Client: What is the target, and where is the site?

Consultant: It is a bacterial protein containing a transglycosylase SLT domain. The site is mostly helical, with a short stretch of loop.

Client: The target sequence is: MPAIDIPPPQQERIVCSITAAAKYDVPANIVLAIAEKEGGKPGQWVRNTNGTHDVGPMQFNTSYLNQLAKYGITPEDVASSGCYSYDLAAWRLAVHIKNDKGDLWTKVANYHSRTPYYNEVYKADLMVRANKWADWLDAFLKGGIVEVVQVQPEPITPEYQKSMQMHTASMTYVPRKIMVSSD

The starting nanobody is: QVQLVESGGGLVQAGGSLRLSCAASRRTFSTYTVAWFRQAPGKEREFVAKILPYSGRTTYGDSVKGRFTISRDNAEYLVYLQMDSLKPEDTAVYYCAASKFPVIPLGEEGYDYWGQGTQVTVSS

Predicted starting complex, target first:
């Protein structure tokens, strides 16, 4: 299905999950599966039995978010619409995949819990969702619906180029002629 | 990878204002945490301000809070530092720094990309 046929809230989840997965070099079908399993919405706070809350589209637990407060990250940041909560979730996933031990799915499920019972429950459900999203991504990419599939090397931004010209001119503009390369 | 260039530095009288700009070579810059640091002669590099991607939430060093404002223009891939009510003690080389990671420690060790710096001199 092309992205324009998908309801706006699901479009945001899909676009943000794919963008975040590419950013952190993690499997897009896994980020999509996590996003689907969490099933949150912007502004959503779901109370847990232990008094904590799960916040926003990716349902971040407030216990985890409290650990991030010293970095300037707030529950409101992950509650908001847009890609921030998906970016943070994909980064968190990437840390588990890169640093944890075990097979891929155990490392992925460490995103949720390192306790073996909860890890196995999360893993089993997530694998089903990830297989579905893998099929969806294969159909989406092979269907040729998205015209911007091939990516040229990203061009240098005009503002960077302008700033480089000004910076170079400032460095090379030295009225004192004796130091031509006074970098 | 992302390359950064600062501009807008110069000489200004105390009480004056300057706006520094940080331009990035890549559009992915819009998804990065960006910070300004400064280093006065003979002193350690000091955190000035940072801005998160997407949310745009800002954090400031105590010495500049209320006088400096960090902002970003994602359409132009720019980050600004507006410096108002400048004091002689604000004299330093100002550096733009960036990290692609959303969770980074305070201080310079969390930033992988740095500009060459721009001189700001505040005269009395």
């Amino acid at each position: 299905m092309p992205a324009i046929d998908i309801p706006p809230p699901q479009q945001e989840r899909i676009v943000c999950s794919i963008t975040a997965a590419a950013k952190y070099d993690v499997p897009a079908n896994i980020v999509l599966a996590i996003a689907e399993k969490e099933g949150g919405k912007p502004g959503q706070w779901v109370r847990n039995t232990n008094g904590t809350h799960d916040v926003g589209p990716m349902q971040f637990n407030t216990s985890y978010l409290n650990q991030l407060a010293k970095y300037g990250i707030t529950p409101e940041d992950v509650a908001s619409s847009g890609c921030y909560s998906y970016d943070l979730a994909a980064w968190r996933l990437a840390v588990h995949i890169k640093n944890d031990k075990g097979d891929l799915w155990t490392k992925v499920a460490n995103y949720h819990s390192r306790t073996p019972y909860y890890n196995e429950v999360y893993k089993a459900d997530l694998m089903v969702r990830a297989n579905k999203w893998a099929d969806w991504l294969d159909a989406f990419l092979k269907g040729g619906i998205v015209e911007v599939v091939q990516v040229q090397p990203e061009p240098i931004t005009p503002e960077y180029q302008k700033s480089m010209q000004m910076h170079t001119a400032s460095m090379t503009y030295v009225p004192r002629k004796i130091m031509v390369s006074s970098d | 990878q992302v390359q950064l260039v600062e501009s807008g530095g110069g000489l200004v009288q105390a009480g004056g204002s300057l706006r520094l700009s940080c331009a990035a070579s890549r559009r992915t810059f819009s998804t990065y945490t960006v910070a300004w640091f400064r280093q006065a002669p003979g002193k350690e590099r000091e955190f000035v301000a940072k801005i998160l991607p997407y949310s745009g939430r800002t954090t400031y060093g105590d010495s500049v809070k209320g006088r400096f404002t960090i902002s970003r223009d994602n359409a132009e891939y720019l980050v600004y530092l507006q410096m108002d009510s400048l004091k002689p003690e604000d004299t330093a080389v100002y550096y733009c720094a960036a990290s692609k990671f959303p969770v980074i420690p305070l201080g310079e060790e969390g930033y992988d990309y740095w500009g060459q710096g721009t001189q700001v001199t505040v005269s009395s």

Consultant: All structures and outcomes here are computed predictions, not laboratory measurements. Numbering runs sequentially along each chain, without an antibody scheme.

Client: What does P102Y do in the binder's CDR3?

Consultant: The modelled interaction gets weaker. The proline nestles against the target's Y24, L88 and W91, whereas the tyrosine candidate has no reliable placement. A large ring may not fit there, and proline's backbone constraint is lost.

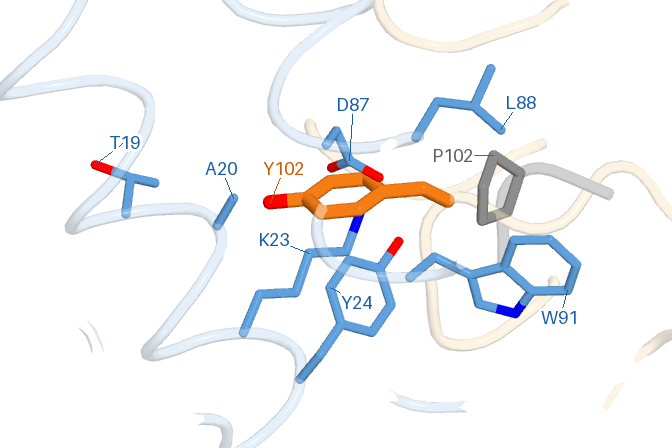
P102Y overlaid on the earlier pose near target Y24, L88 and W91, with the old side chain gray, the new one orange and target residues blue. In every panel, a dashed line is a polar contact in that particular model; only those that persist from model to model count as bonds in the text.

Client: And T31A, in CDR1?

Consultant: It weakens the modelled interaction. The threonine rests against target K23 and hydrogen-bonds to it through the backbone; with alanine, the binding arrangement becomes uncertain. Alanine could make that same bond, so the side chain probably matters too.

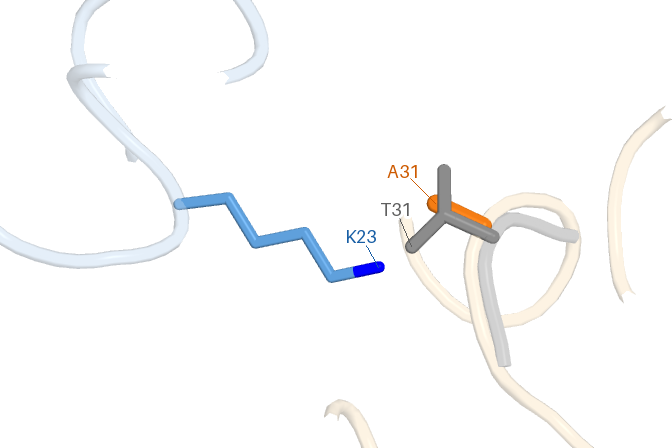
T31A beside target K23.

Client: What about K100R, in CDR3?

Consultant: The modelled interaction is weaker. The lysine makes backbone hydrogen bonds with target K23 and Y24, but arginine yields no dependable pose. The charge is unchanged, so its bulkier tip may be responsible.

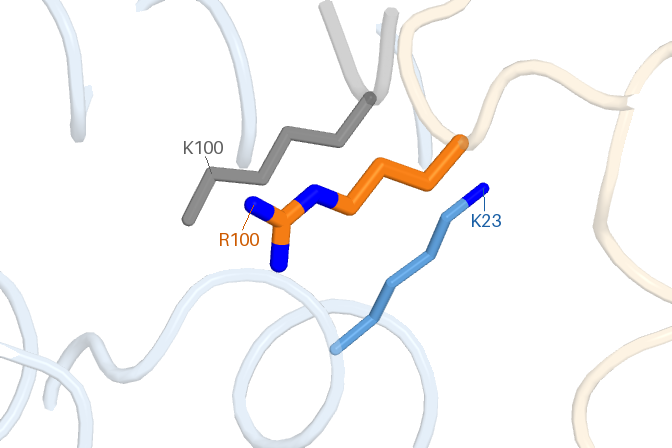
K100R near target K23.

Client: How does Y54R fare in CDR2?

Consultant: It gives a weaker modelled interaction. The tyrosine lies against target C83, Y84 and D87, hydrogen-bonding to D87. Arginine could in principle pair with that aspartate, yet the candidate finds no settled position, suggesting that the aromatic ring matters.

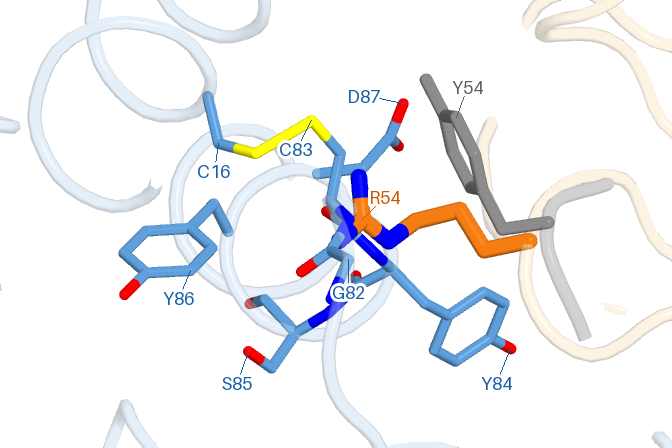
Y54R overlaid on the earlier pose near target C83, Y84 and D87.

Client: And the opposite charge, Y54E?

Consultant: The modelled interaction weakens, again without a trustworthy pose. Glutamate might repel target D87, but since both charges fare poorly, losing the ring's contact is the simpler inference.

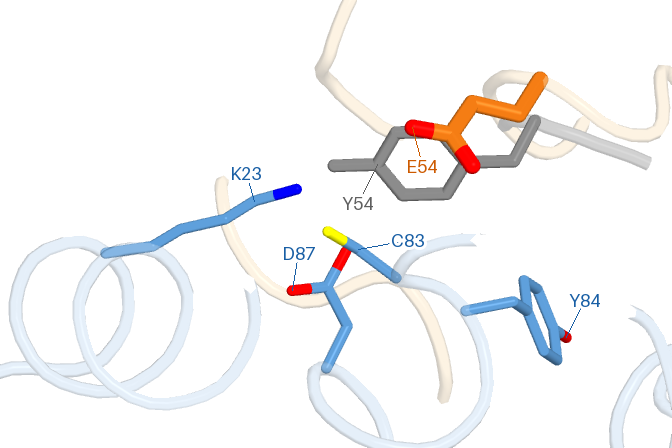
Y54E with target C83, Y84 and D87.

Client: What happens next door with P53M?

Consultant: The modelled interaction gets weaker. This CDR2 proline only grazes target Y84, and the methionine candidate cannot be placed reliably. So faint a contact does little to explain the loss.

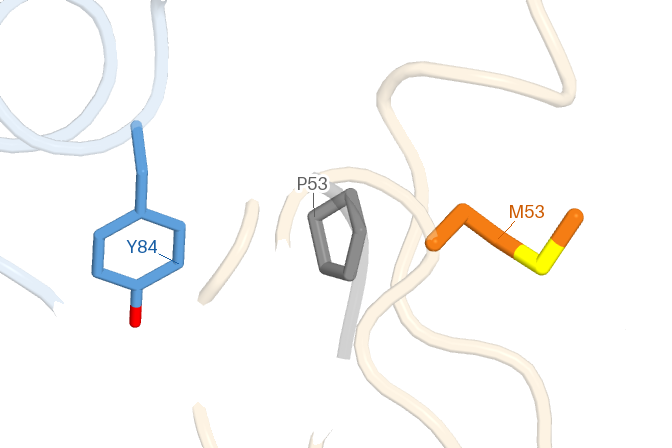
P53M overlaid on the earlier pose beside target Y84.

Client: What about P102A, back in CDR3?

Consultant: Alanine weakens the modelled interaction. The proline's fit against target Y24, L88 and W91 gives way to an uncertain pose. With larger and smaller replacements both losing ground, proline's particular shape and stiffness seem important.

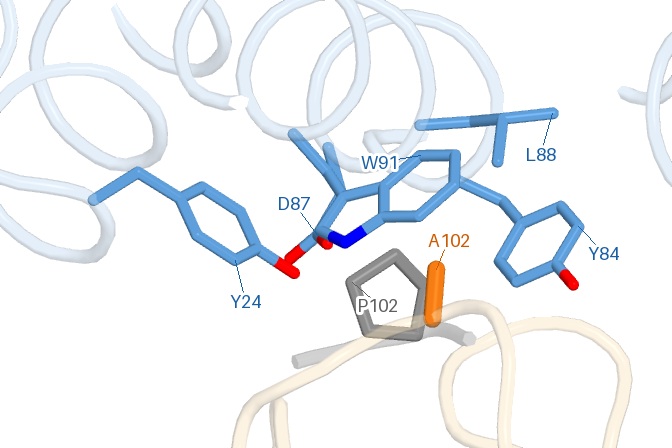
P102A among target Y24, L88 and W91.

Client: And P53A?

Consultant: The modelled interaction is weaker, and the light touch on target Y84 is replaced by no clear arrangement. Alanine is small, so crowding alone is unlikely to explain this position.

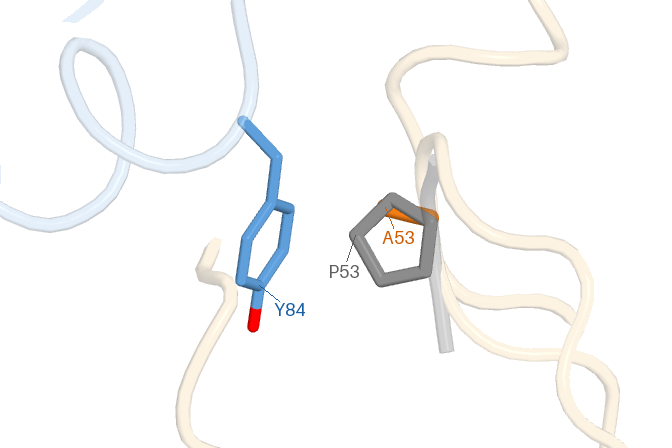
P53A beside target Y84.

Client: What does L106S do in CDR3?

Consultant: The modelled interaction stays about the same. The leucine just brushes target K70, and serine makes no lasting contact. The pose shifts, and the binder's framework residues Q3, V5 and S25 stop resting against target Y160, apparently at little cost. The parent sequence remains the starting one.

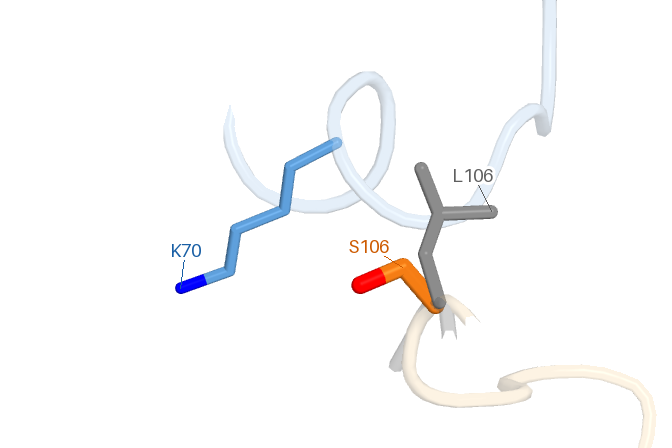
L106S near target K70.

Client: How about V103F, in the same loop?

Consultant: It makes the modelled interaction weaker. The valine tucks against target L68, Y71 and W91, while phenylalanine leaves the placement unresolved. Both are hydrophobic, so the ring is probably too large for this spot.

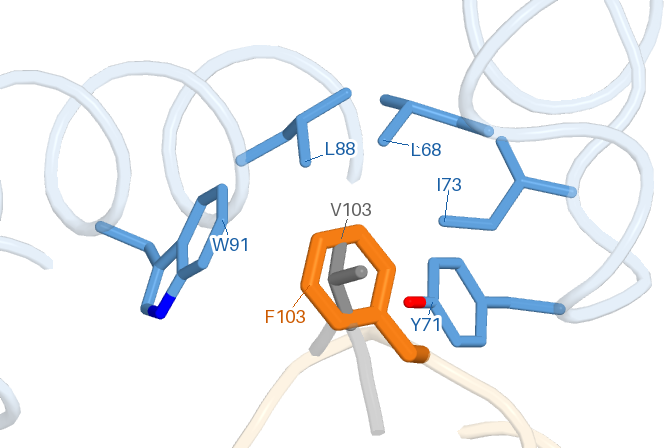
V103F among target L68, Y71 and W91.

Client: And P53V?

Consultant: The modelled interaction weakens, with no credible pose to compare with proline's glancing contact on target Y84. Methionine, alanine and valine all remove the backbone constraint, which may hold CDR2 in shape for the binder's neighbouring L52 and Y54.

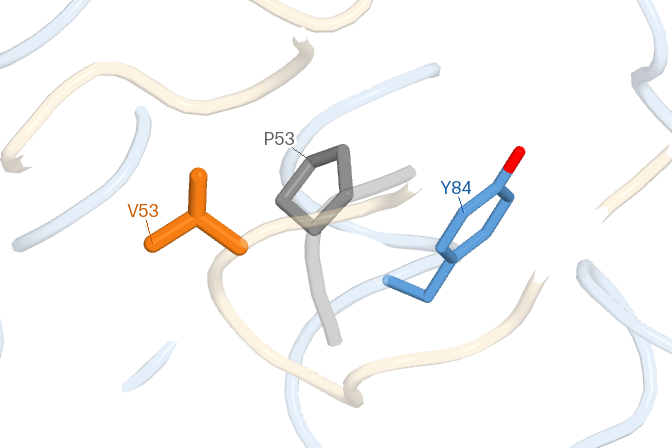
P53V beside target Y84.

Client: What does I104G do in CDR3?

Consultant: The modelled interaction gets much stronger. Isoleucine and glycine alike only skim target Y71, so the gains lie elsewhere. The binder's L52 now meets target I73, and its P102 gains both close contact and a backbone hydrogen bond with target Y84. Glycine's small size and backbone freedom may let the loop settle more snugly. This candidate becomes the parent sequence.

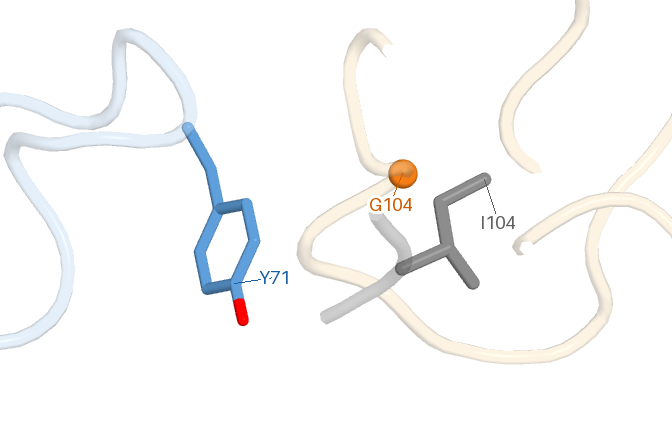
I104G near target Y71.

Client: What about adding T33V in CDR1?

Consultant: It strengthens the modelled interaction. Neither threonine nor valine keeps in contact with the target, so contacts do not explain the gain. Swapping a hydroxyl for a methyl may improve the binder's internal packing. The parent sequence now carries I104G and T33V.

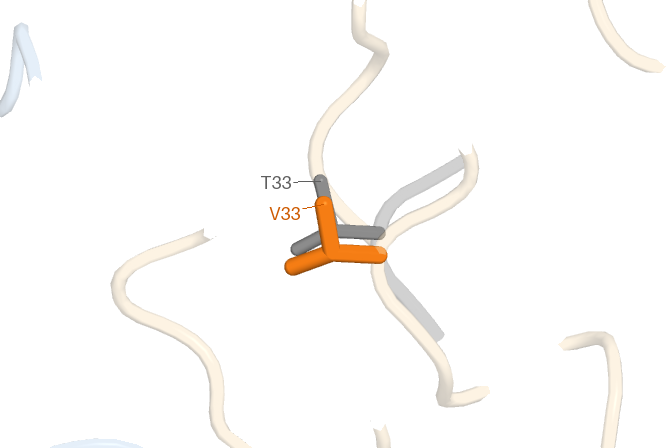
T33V, with no target residue close enough to be drawn.

Client: And R57F, in CDR2?

Consultant: The modelled interaction becomes far weaker. The arginine lies along target D77, forms a salt bridge with it and hydrogen-bonds to the backbone of target G72. Phenylalanine can make neither bond, which plausibly explains why the candidate has no stable placement.

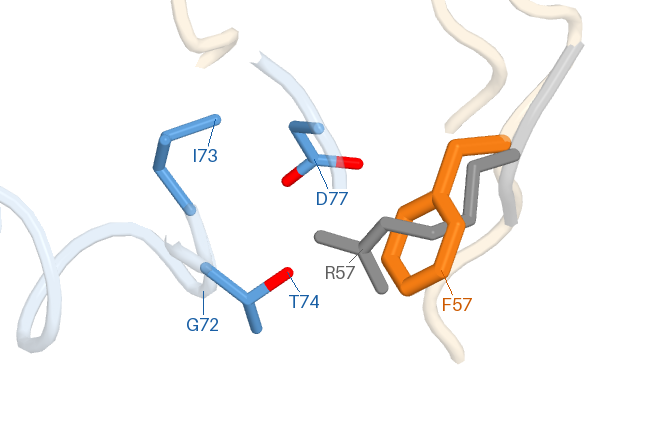
R57F overlaid on the earlier pose near target G72 and D77.

Client: How does L52R fare in that loop?

Consultant: It weakens the modelled interaction sharply. The leucine sits against target I73 and Y84, and with arginine the pose is unreliable. A long, charged side chain probably suits those hydrophobic neighbours poorly.

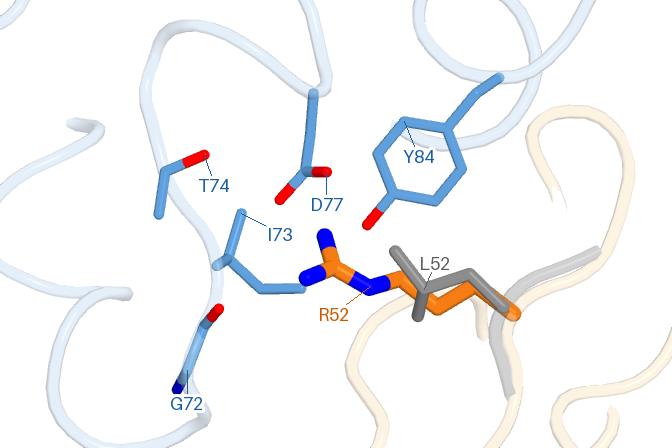
L52R overlaid on the earlier pose near target I73 and Y84.

Client: What about F101P, in CDR3?

Consultant: The modelled interaction is much weaker. The phenylalanine leans against the aromatic rings of target Y24 and W91; proline gives no convincing arrangement. It removes that broad contact surface and may also distort the loop.

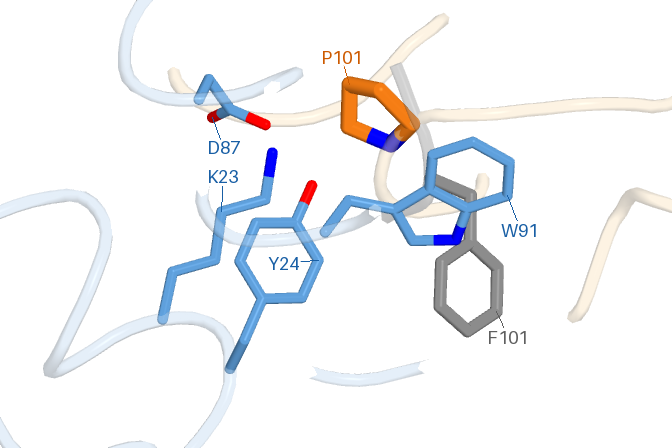
F101P overlaid on the earlier pose near target Y24 and W91.

Client: And V103P?

Consultant: The modelled interaction gets stronger. Like valine, proline contacts target L68 and Y71, but it trades W91 for I73 and L88. The binder's F101 also gains contact with target Y71, while its K100 loses the backbone hydrogen bond to target K23. A compact, rigid ring seems to fit where phenylalanine does not. The edit joins the parent sequence.

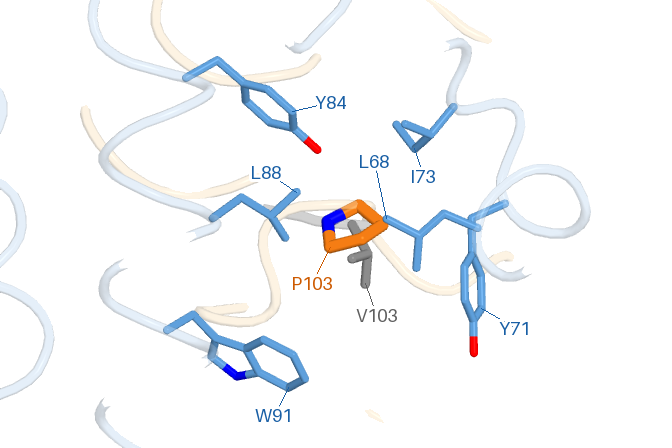
V103P among target L68, Y71, I73 and L88.

Client: Which design comes out best overall?

Consultant: The one combining I104G, T33V and V103P. Its modelled interaction is much stronger than the starting design's, and its interface is predicted with confidence. The contacts come from the CDRs, without the initial framework contacts around target T157 and Y160.

Its sequence is: QVQLVESGGGLVQAGGSLRLSCAASRRTFSTYVVAWFRQAPGKEREFVAKILPYSGRTTYGDSVKGRFTISRDNAEYLVYLQMDSLKPEDTAVYYCAASKFPPGPLGEEGYDYWGQGTQVTVSS

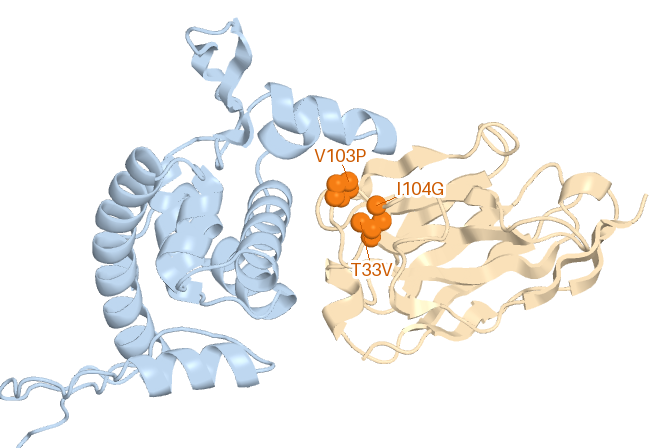
The whole final complex, with the target pale blue, the binder pale orange and the side chains changed by T33V, V103P and I104G as orange spheres.

Client: So what does this target want from a binder?

Consultant: The predictions favor close hydrophobic contact with the target's L68, Y71, I73, Y84, L88 and W91. In the binder's CDR3, that means aromatic F101 and compact prolines at 102 and 103, followed by glycine at 104, which apparently gives the loop room. In CDR2, they favor hydrophobic L52, proline at 53 and aromatic Y54 against target C83, Y84 and D87.

Polar contacts complete the predicted interface: binder R57 pairs with target D77, while binder T31, K50 and K100 make hydrogen bonds involving backbone atoms with target K23, Y71 and Y24, respectively. Valine is preferred over threonine at binder position 33, and position 106 tolerates serine in the starting design.

The predictions argue against large rings at binder positions 102 and 103, arginine at 52 or 100, either charge at 54 and alanine at 31. They also disfavor giving up the prolines at 53 and 102, the aromatic ring at 101 or the arginine at 57.